Side-chain swaps in a nanobody designed against chorismate mutase

The target is chorismate mutase from Actinomycetes.

Target sequence: MFVPTSAIPTTTSSAANMVTTSTGPDEHIADLRDHINDIDTQLVDLWRQRAALSKEIGTTRVAAGGTRLVLSREREILQHFSTELGEDGTQLALLLLRAGRGKL

Starting nanobody, numbered sequentially: QVQLQESGGGLVQAGGSLRLSCAASGSISNIIIIGWYRQAPGKLRELVAAIYSDGSTIYADSVKGRFTISRDNAKNTVYLQMNSLKAEDTAVYYCNAFSIKKYKLNDYWGQGTQVTVSS

All structures and effects on binding described here come from computation, not from experiment.

Variant 1. The binder receives Ser56→Asp in CDR2 and Phe98→Asp in CDR3. Ser56 hydrogen-bonds to target Arg101, and Phe98 lies against target Arg75 and Leu78. Predicted binding is stronger, and this becomes the working design. Asp56 forms a salt bridge with Arg101 and touches target Arg98, while Asp98 pairs with Arg75. Acidic groups plausibly suit this arginine-rich surface, though neither swap is tested alone.

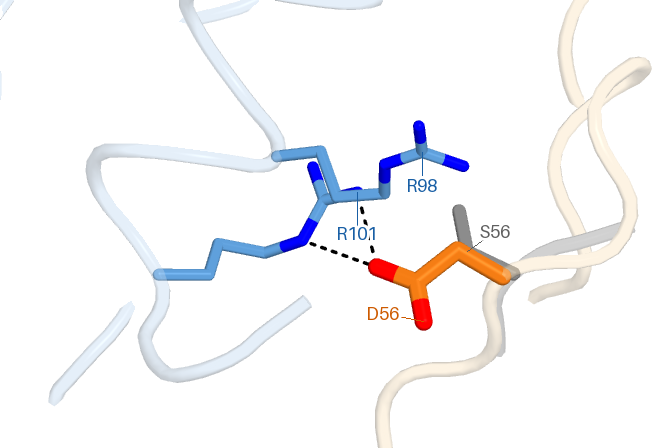
Ser56→Asp beside target Arg98 and Arg101, with the old side chain gray, the new one orange and target residues blue. Dashes in these pictures mark polar contacts in a single prediction; only those that persist from model to model count as bonds in the text.

Variant 2. Ile32→Lys alters a CDR1 residue resting on target Leu78, and Asp54→His alters a CDR2 residue salt-bridged to target Arg98. Predicted binding is much weaker, and both are discarded. The complex cannot be modelled reliably, so its contacts are unknown. A charged lysine against a leucine is one possible cause.

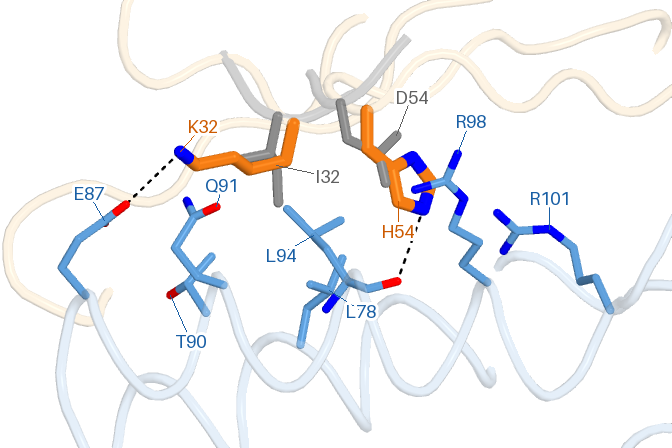
Ile32→Lys and Asp54→His, with target residues including Leu78, Leu94 and Arg98.

Variant 3. Tyr103→Gly removes a CDR3 ring that touches target Gly86, at a position whose backbone hydrogen-bonds to target Gln79. The swap is predicted to strengthen binding and joins the working design. The backbone now bonds to target Ser82, and binder Tyr52 gains packing against target Glu74, although binder Leu105 loses its backbone bond to Gln79. Glycine may let the loop settle more comfortably against the helix.

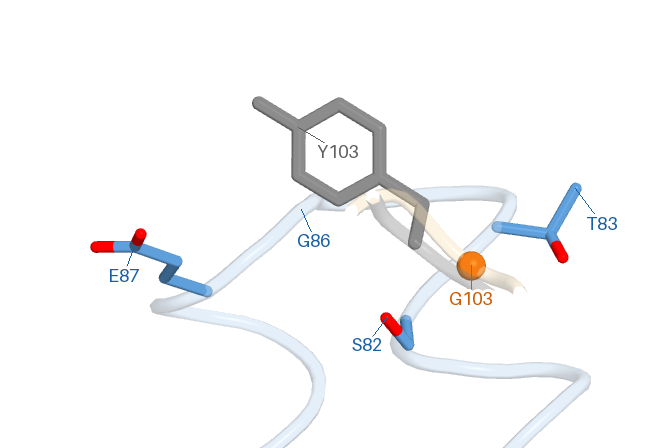
Tyr103→Gly near target Ser82, Thr83 and Gly86.

Variant 4. Ile32→Ser and Ile100→Tyr replace two binder residues that contact target Leu78, with Ile100 in CDR3 also reaching target Ser82. Together they are predicted to weaken binding greatly, and the working design stands. No dependable binding geometry emerges. Serine may cover Leu78 too poorly, or tyrosine may crowd it.

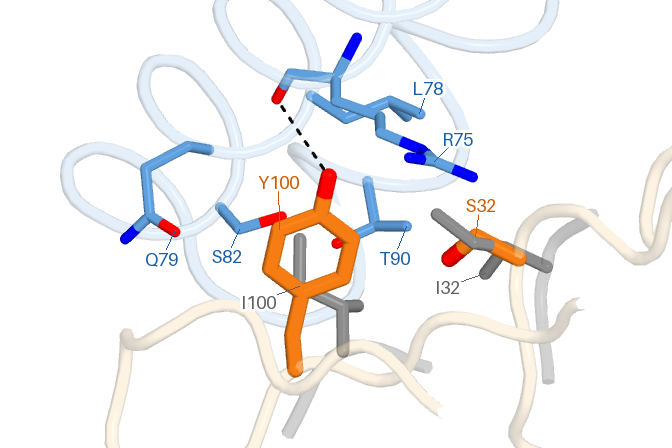
Ile100→Tyr and Ile32→Ser around target Leu78, Gln79 and Ser82.

Variant 5. Ser53→Ala changes a CDR2 residue that grazes target Leu94, while Gly103→Thr adds a side chain where the binder backbone bonds to target Ser82. Predicted binding is weaker, so neither is kept. Ala53 makes no lasting contact. Thr103 leans on Ser82 and its backbone bond moves to target Gln79, while binder Ile100 comes away from target Leu78. The branched side chain may displace the loop, but the swap at 53 could also contribute.

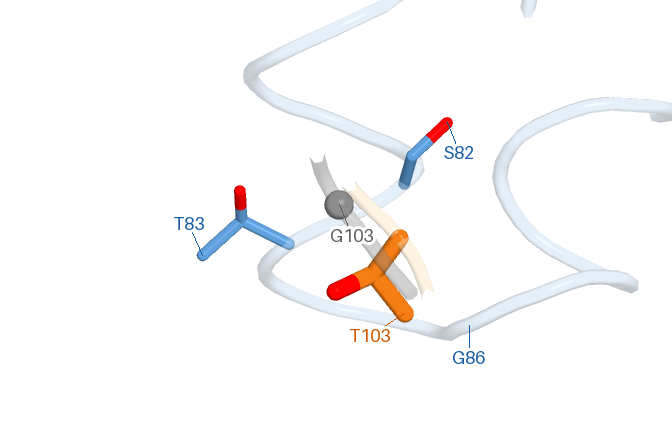
Gly103→Thr near target Ser82, Thr83 and Gly86.

Variant 6. Tyr52→Glu is combined with Ile100→Leu. Tyr52, in CDR2, both hydrogen-bonds to and packs against target Glu74 and Arg101, and Ile100 touches target Leu78 and Ser82. The pair is rejected, as predicted binding is far weaker. Leu100 preserves the isoleucine's contacts. Glu52 bridges to Arg101 and touches target Leu94, but brings its negative charge close to Glu74. That repulsion and the missing ring are the likelier causes.

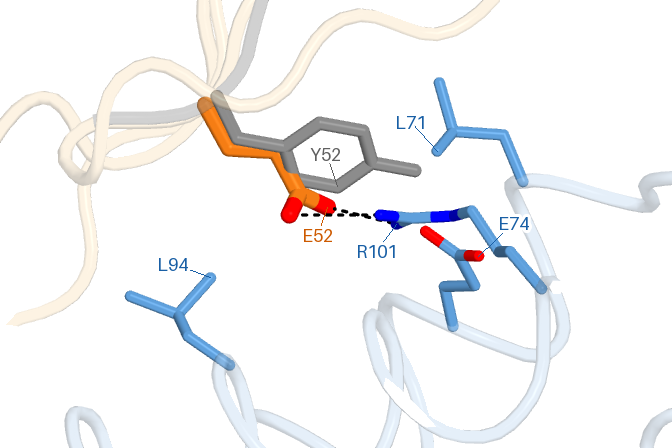
Tyr52→Glu among target Leu71, Glu74, Leu94 and Arg101.

Variant 7. Ile28→Thr changes a CDR1 residue with no persistent target contact. Predicted binding is essentially unchanged, and the swap is not adopted. Thr28 is likewise clear of the target, which probably explains the indifference. In CDR3, one backbone hydrogen bond is traded for another.

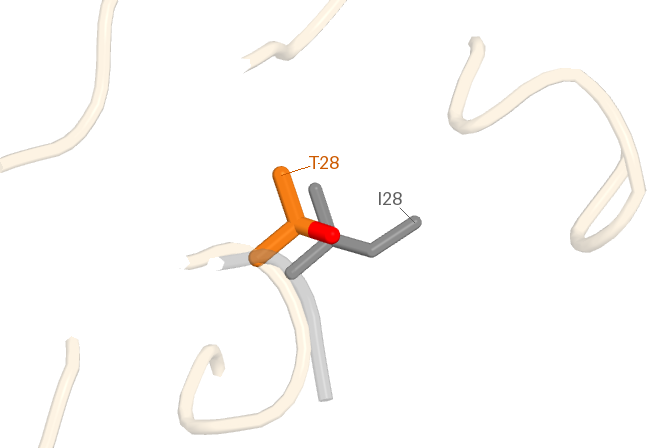
Ile28→Thr, with no target residue near enough to draw.

Variant 8. Tyr52→Ile alone replaces the binder ring that engages target Glu74 and Arg101. It is predicted to weaken binding sharply, and tyrosine stays. Ile52 only brushes Glu74, Leu94 and Arg101, both hydrogen bonds disappear, and binder Asp54 loses its salt bridge to target Arg98. Hydrophobic bulk seems insufficient here: tyrosine offers a flat packing surface and a hydroxyl able to both donate and accept hydrogen bonds.

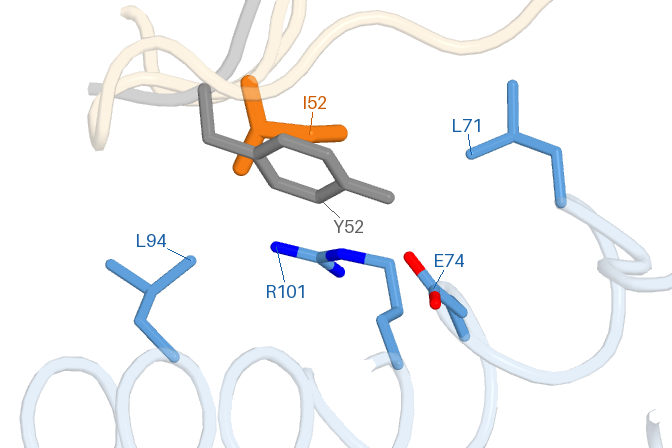
Tyr52→Ile among target Leu71, Glu74, Leu94 and Arg101.

Variant 9. Ile58→Leu alters a CDR2 residue lying on target Leu69 and Leu71, and Gly103→Ala alters the binder position bonded to target Ser82. Predicted binding is weaker, and the working design is unchanged. Leu58 retains only Leu71, while the backbone of Ala103 bonds to target Gln79 instead of Ser82, as with threonine. Either the lost Leu69 contact or the shifted bond could be responsible.

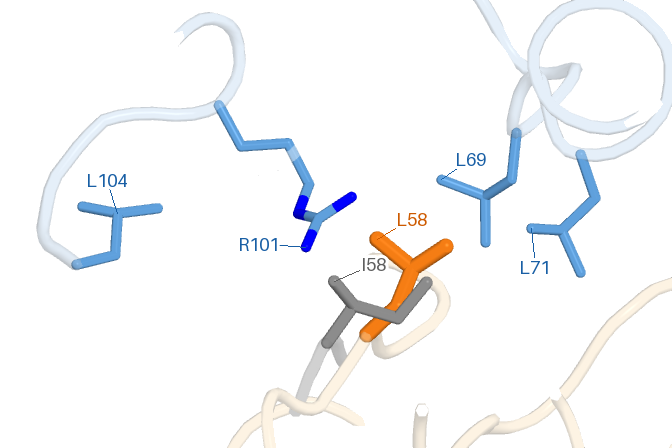
Ile58→Leu near target Leu69, Leu71 and Arg101.

Variant 10. Two CDR3 swaps come together, Ile100→Leu and Lys102→Asn. Ile100 sits against target Leu78 and Ser82, and Lys102 just skims Ser82. Predicted binding is stronger, and both enter the working design. Leu100 adds target Gln79 to its contacts, Asn102 remains peripheral, and the binder's Gly103 backbone now bonds to both Gln79 and Ser82. A closer fit along the helix may outweigh a new approach of like charges, binder Lys64 and target Arg68.

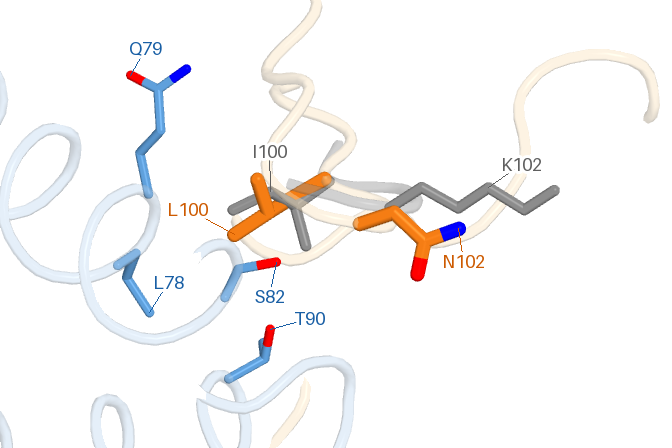
Ile100→Leu and Lys102→Asn beside target Leu78, Gln79 and Ser82.

Variant 11. Tyr52→Glu is paired with Asp98→Trp. Binder Tyr52 contacts target Glu74, Leu94 and Arg101, and binder Asp98 is salt-bridged to target Arg75. These swaps are predicted to weaken binding severely and are dropped. The model finds no trustworthy arrangement of the complex. Losing Tyr52 could suffice, given variant 8, and the bulky tryptophan may add to the damage.

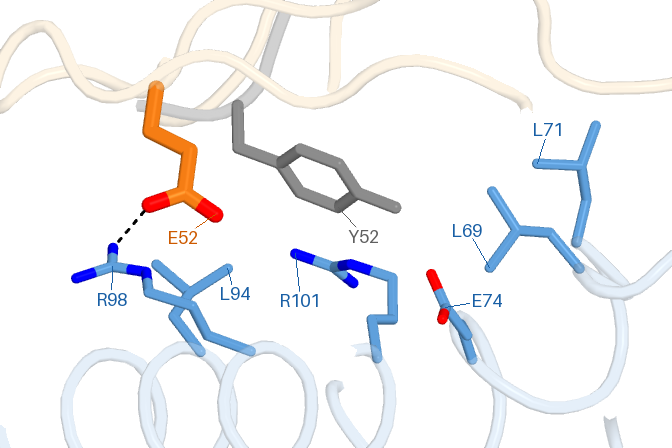
Tyr52→Glu with target residues including Glu74, Leu94 and Arg101.

Variant 12. Asn30→Ser changes a CDR1 residue that stays clear of the target. Predicted binding is about the same, and the working design keeps asparagine. Ser30 also makes no regular contact, so the position probably matters little. Binder Lys64 is no longer near target Arg68, without evident benefit.

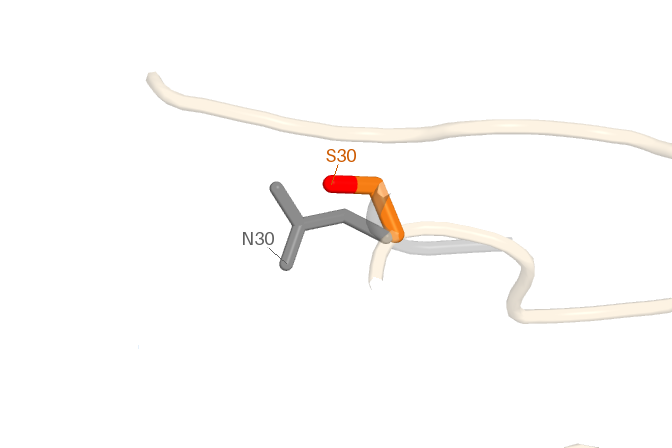
Asn30→Ser, with no target residue within drawing range.

Variant 13. Asp98→Gly removes the binder side chain paired with target Arg75, and Asn102→His replaces one that lightly touches target Ser82. Predicted binding is much weaker, and neither is carried forward. Both new residues lack stable contacts. Binder Asp107 takes up a salt bridge with Arg75, but framework Tyr37 loses its hydrogen bond to that arginine. Leaving position 98 without a side chain is probably the main cost.

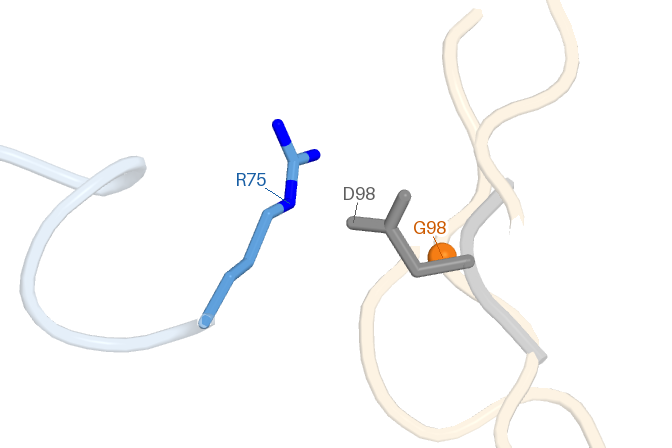
Asp98→Gly beside target Arg75.

Variant 14. The binder receives Ile28→Thr, Asp54→Asn and, in CDR3, Asp107→Val. Of the old residues, only Asp54 holds a steady contact, its salt bridge to target Arg98. The trio is predicted to strengthen binding and forms the new working design. Asn54 rests on target Leu94, binder Asp56 now bridges to Arg98 as well as Arg101, and Val107 grazes target Arg75. Thr28 remains out of contact and was neutral alone, so the gain probably comes from 54 or 107. One aspartate may serve both arginines adequately.

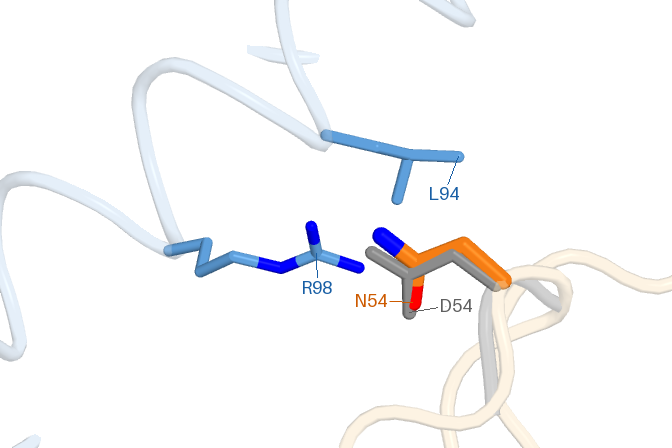
Asp54→Asn near target Leu94 and Arg98.

Variant 15. Ser53→Gly and Asp56→Thr both lie in CDR2, where Ser53 brushes target Leu94 and Asp56 bridges target Arg98 and Arg101. Predicted binding is far weaker, and the pair is set aside. Gly53 makes no steady contact, and Thr56 touches Arg98 without either salt bridge. With position 54 already neutral, the loss of this charge is the likely cause, though glycine might also loosen the loop.

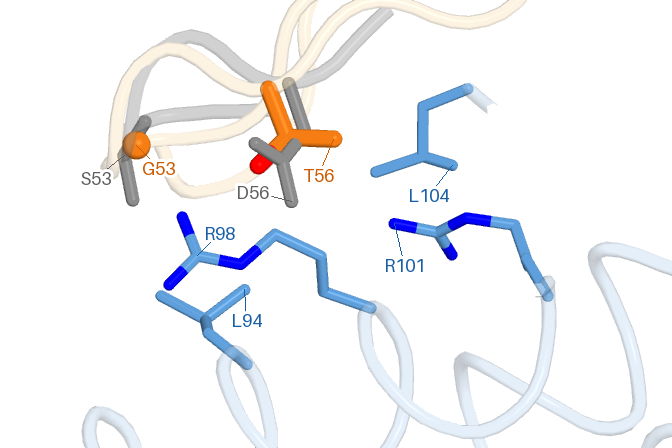
Asp56→Thr and Ser53→Gly near target Leu94, Arg98 and Arg101.

Variant 16. Ile58→Val shortens a binder residue touching target Leu69, Leu71 and Arg101, and Asp98→Thr replaces the acid paired with target Arg75. Predicted binding is stronger, and both are retained. Val58 keeps Leu69 and Arg101 but releases Leu71. Thr98 hydrogen-bonds to and lies against Arg75, while binder Val107 now packs against Arg75 and binder Leu105 against target Gln79. A compact polar residue appears sufficient at 98, though the two swaps cannot be separated.

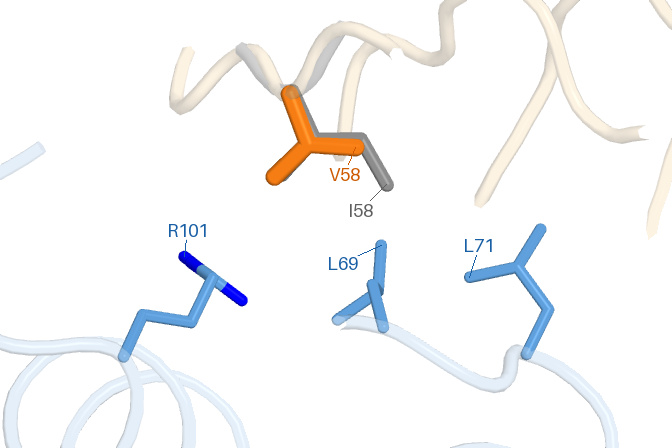
Ile58→Val near target Leu69, Leu71 and Arg101.

Variant 16 is the best design overall, with predicted binding much stronger than at the start and a confidently modelled interface.

Final sequence: QVQLQESGGGLVQAGGSLRLSCAASGSTSNIIIIGWYRQAPGKLRELVAAIYSNGDTVYADSVKGRFTISRDNAKNTVYLQMNSLKAEDTAVYYCNATSLKNGKLNVYWGQGTQVTVSS

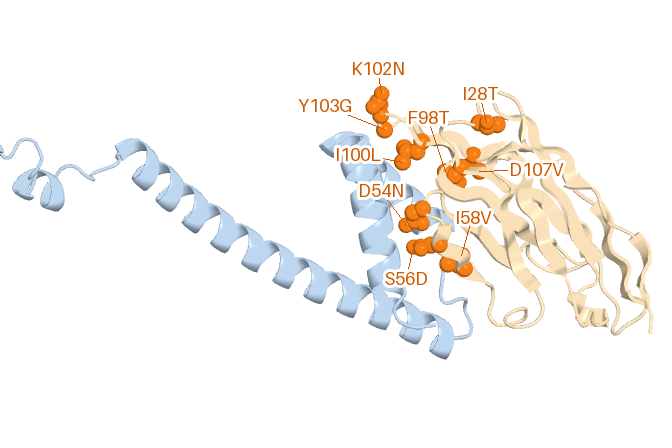
The final complex, with the target pale blue, the binder pale orange and side chains that differ from the start as orange spheres.

The predictions favor a binder that combines polar partners for the target's arginines with nonpolar cover for its leucines. In CDR2, they favor Tyr52 between target Glu74 and Arg101, and an acid at 56 serving target Arg98 and Arg101, with 54 free to be neutral. Target Arg75 suits a small hydrogen-bonding residue at binder 98, supported by Asn96 and flanked by Leu105 and Val107.

Aliphatic side chains are favored at binder 32 and 100 over target Leu78, and at 58 against target Leu69, while framework Tyr37 and Leu47 cover target Leu71. Glycine at binder 103 appears to let the backbone bond to target Gln79 and Ser82. The swaps at 28 and 30 make little difference.

The clearest change to avoid is replacing Tyr52. On the less certain evidence of combined swaps, the predictions also disfavor polar or charged residues at 32, loss of the acid at 56, glycine or tryptophan at 98, tyrosine at 100, and alanine or threonine in place of Gly103.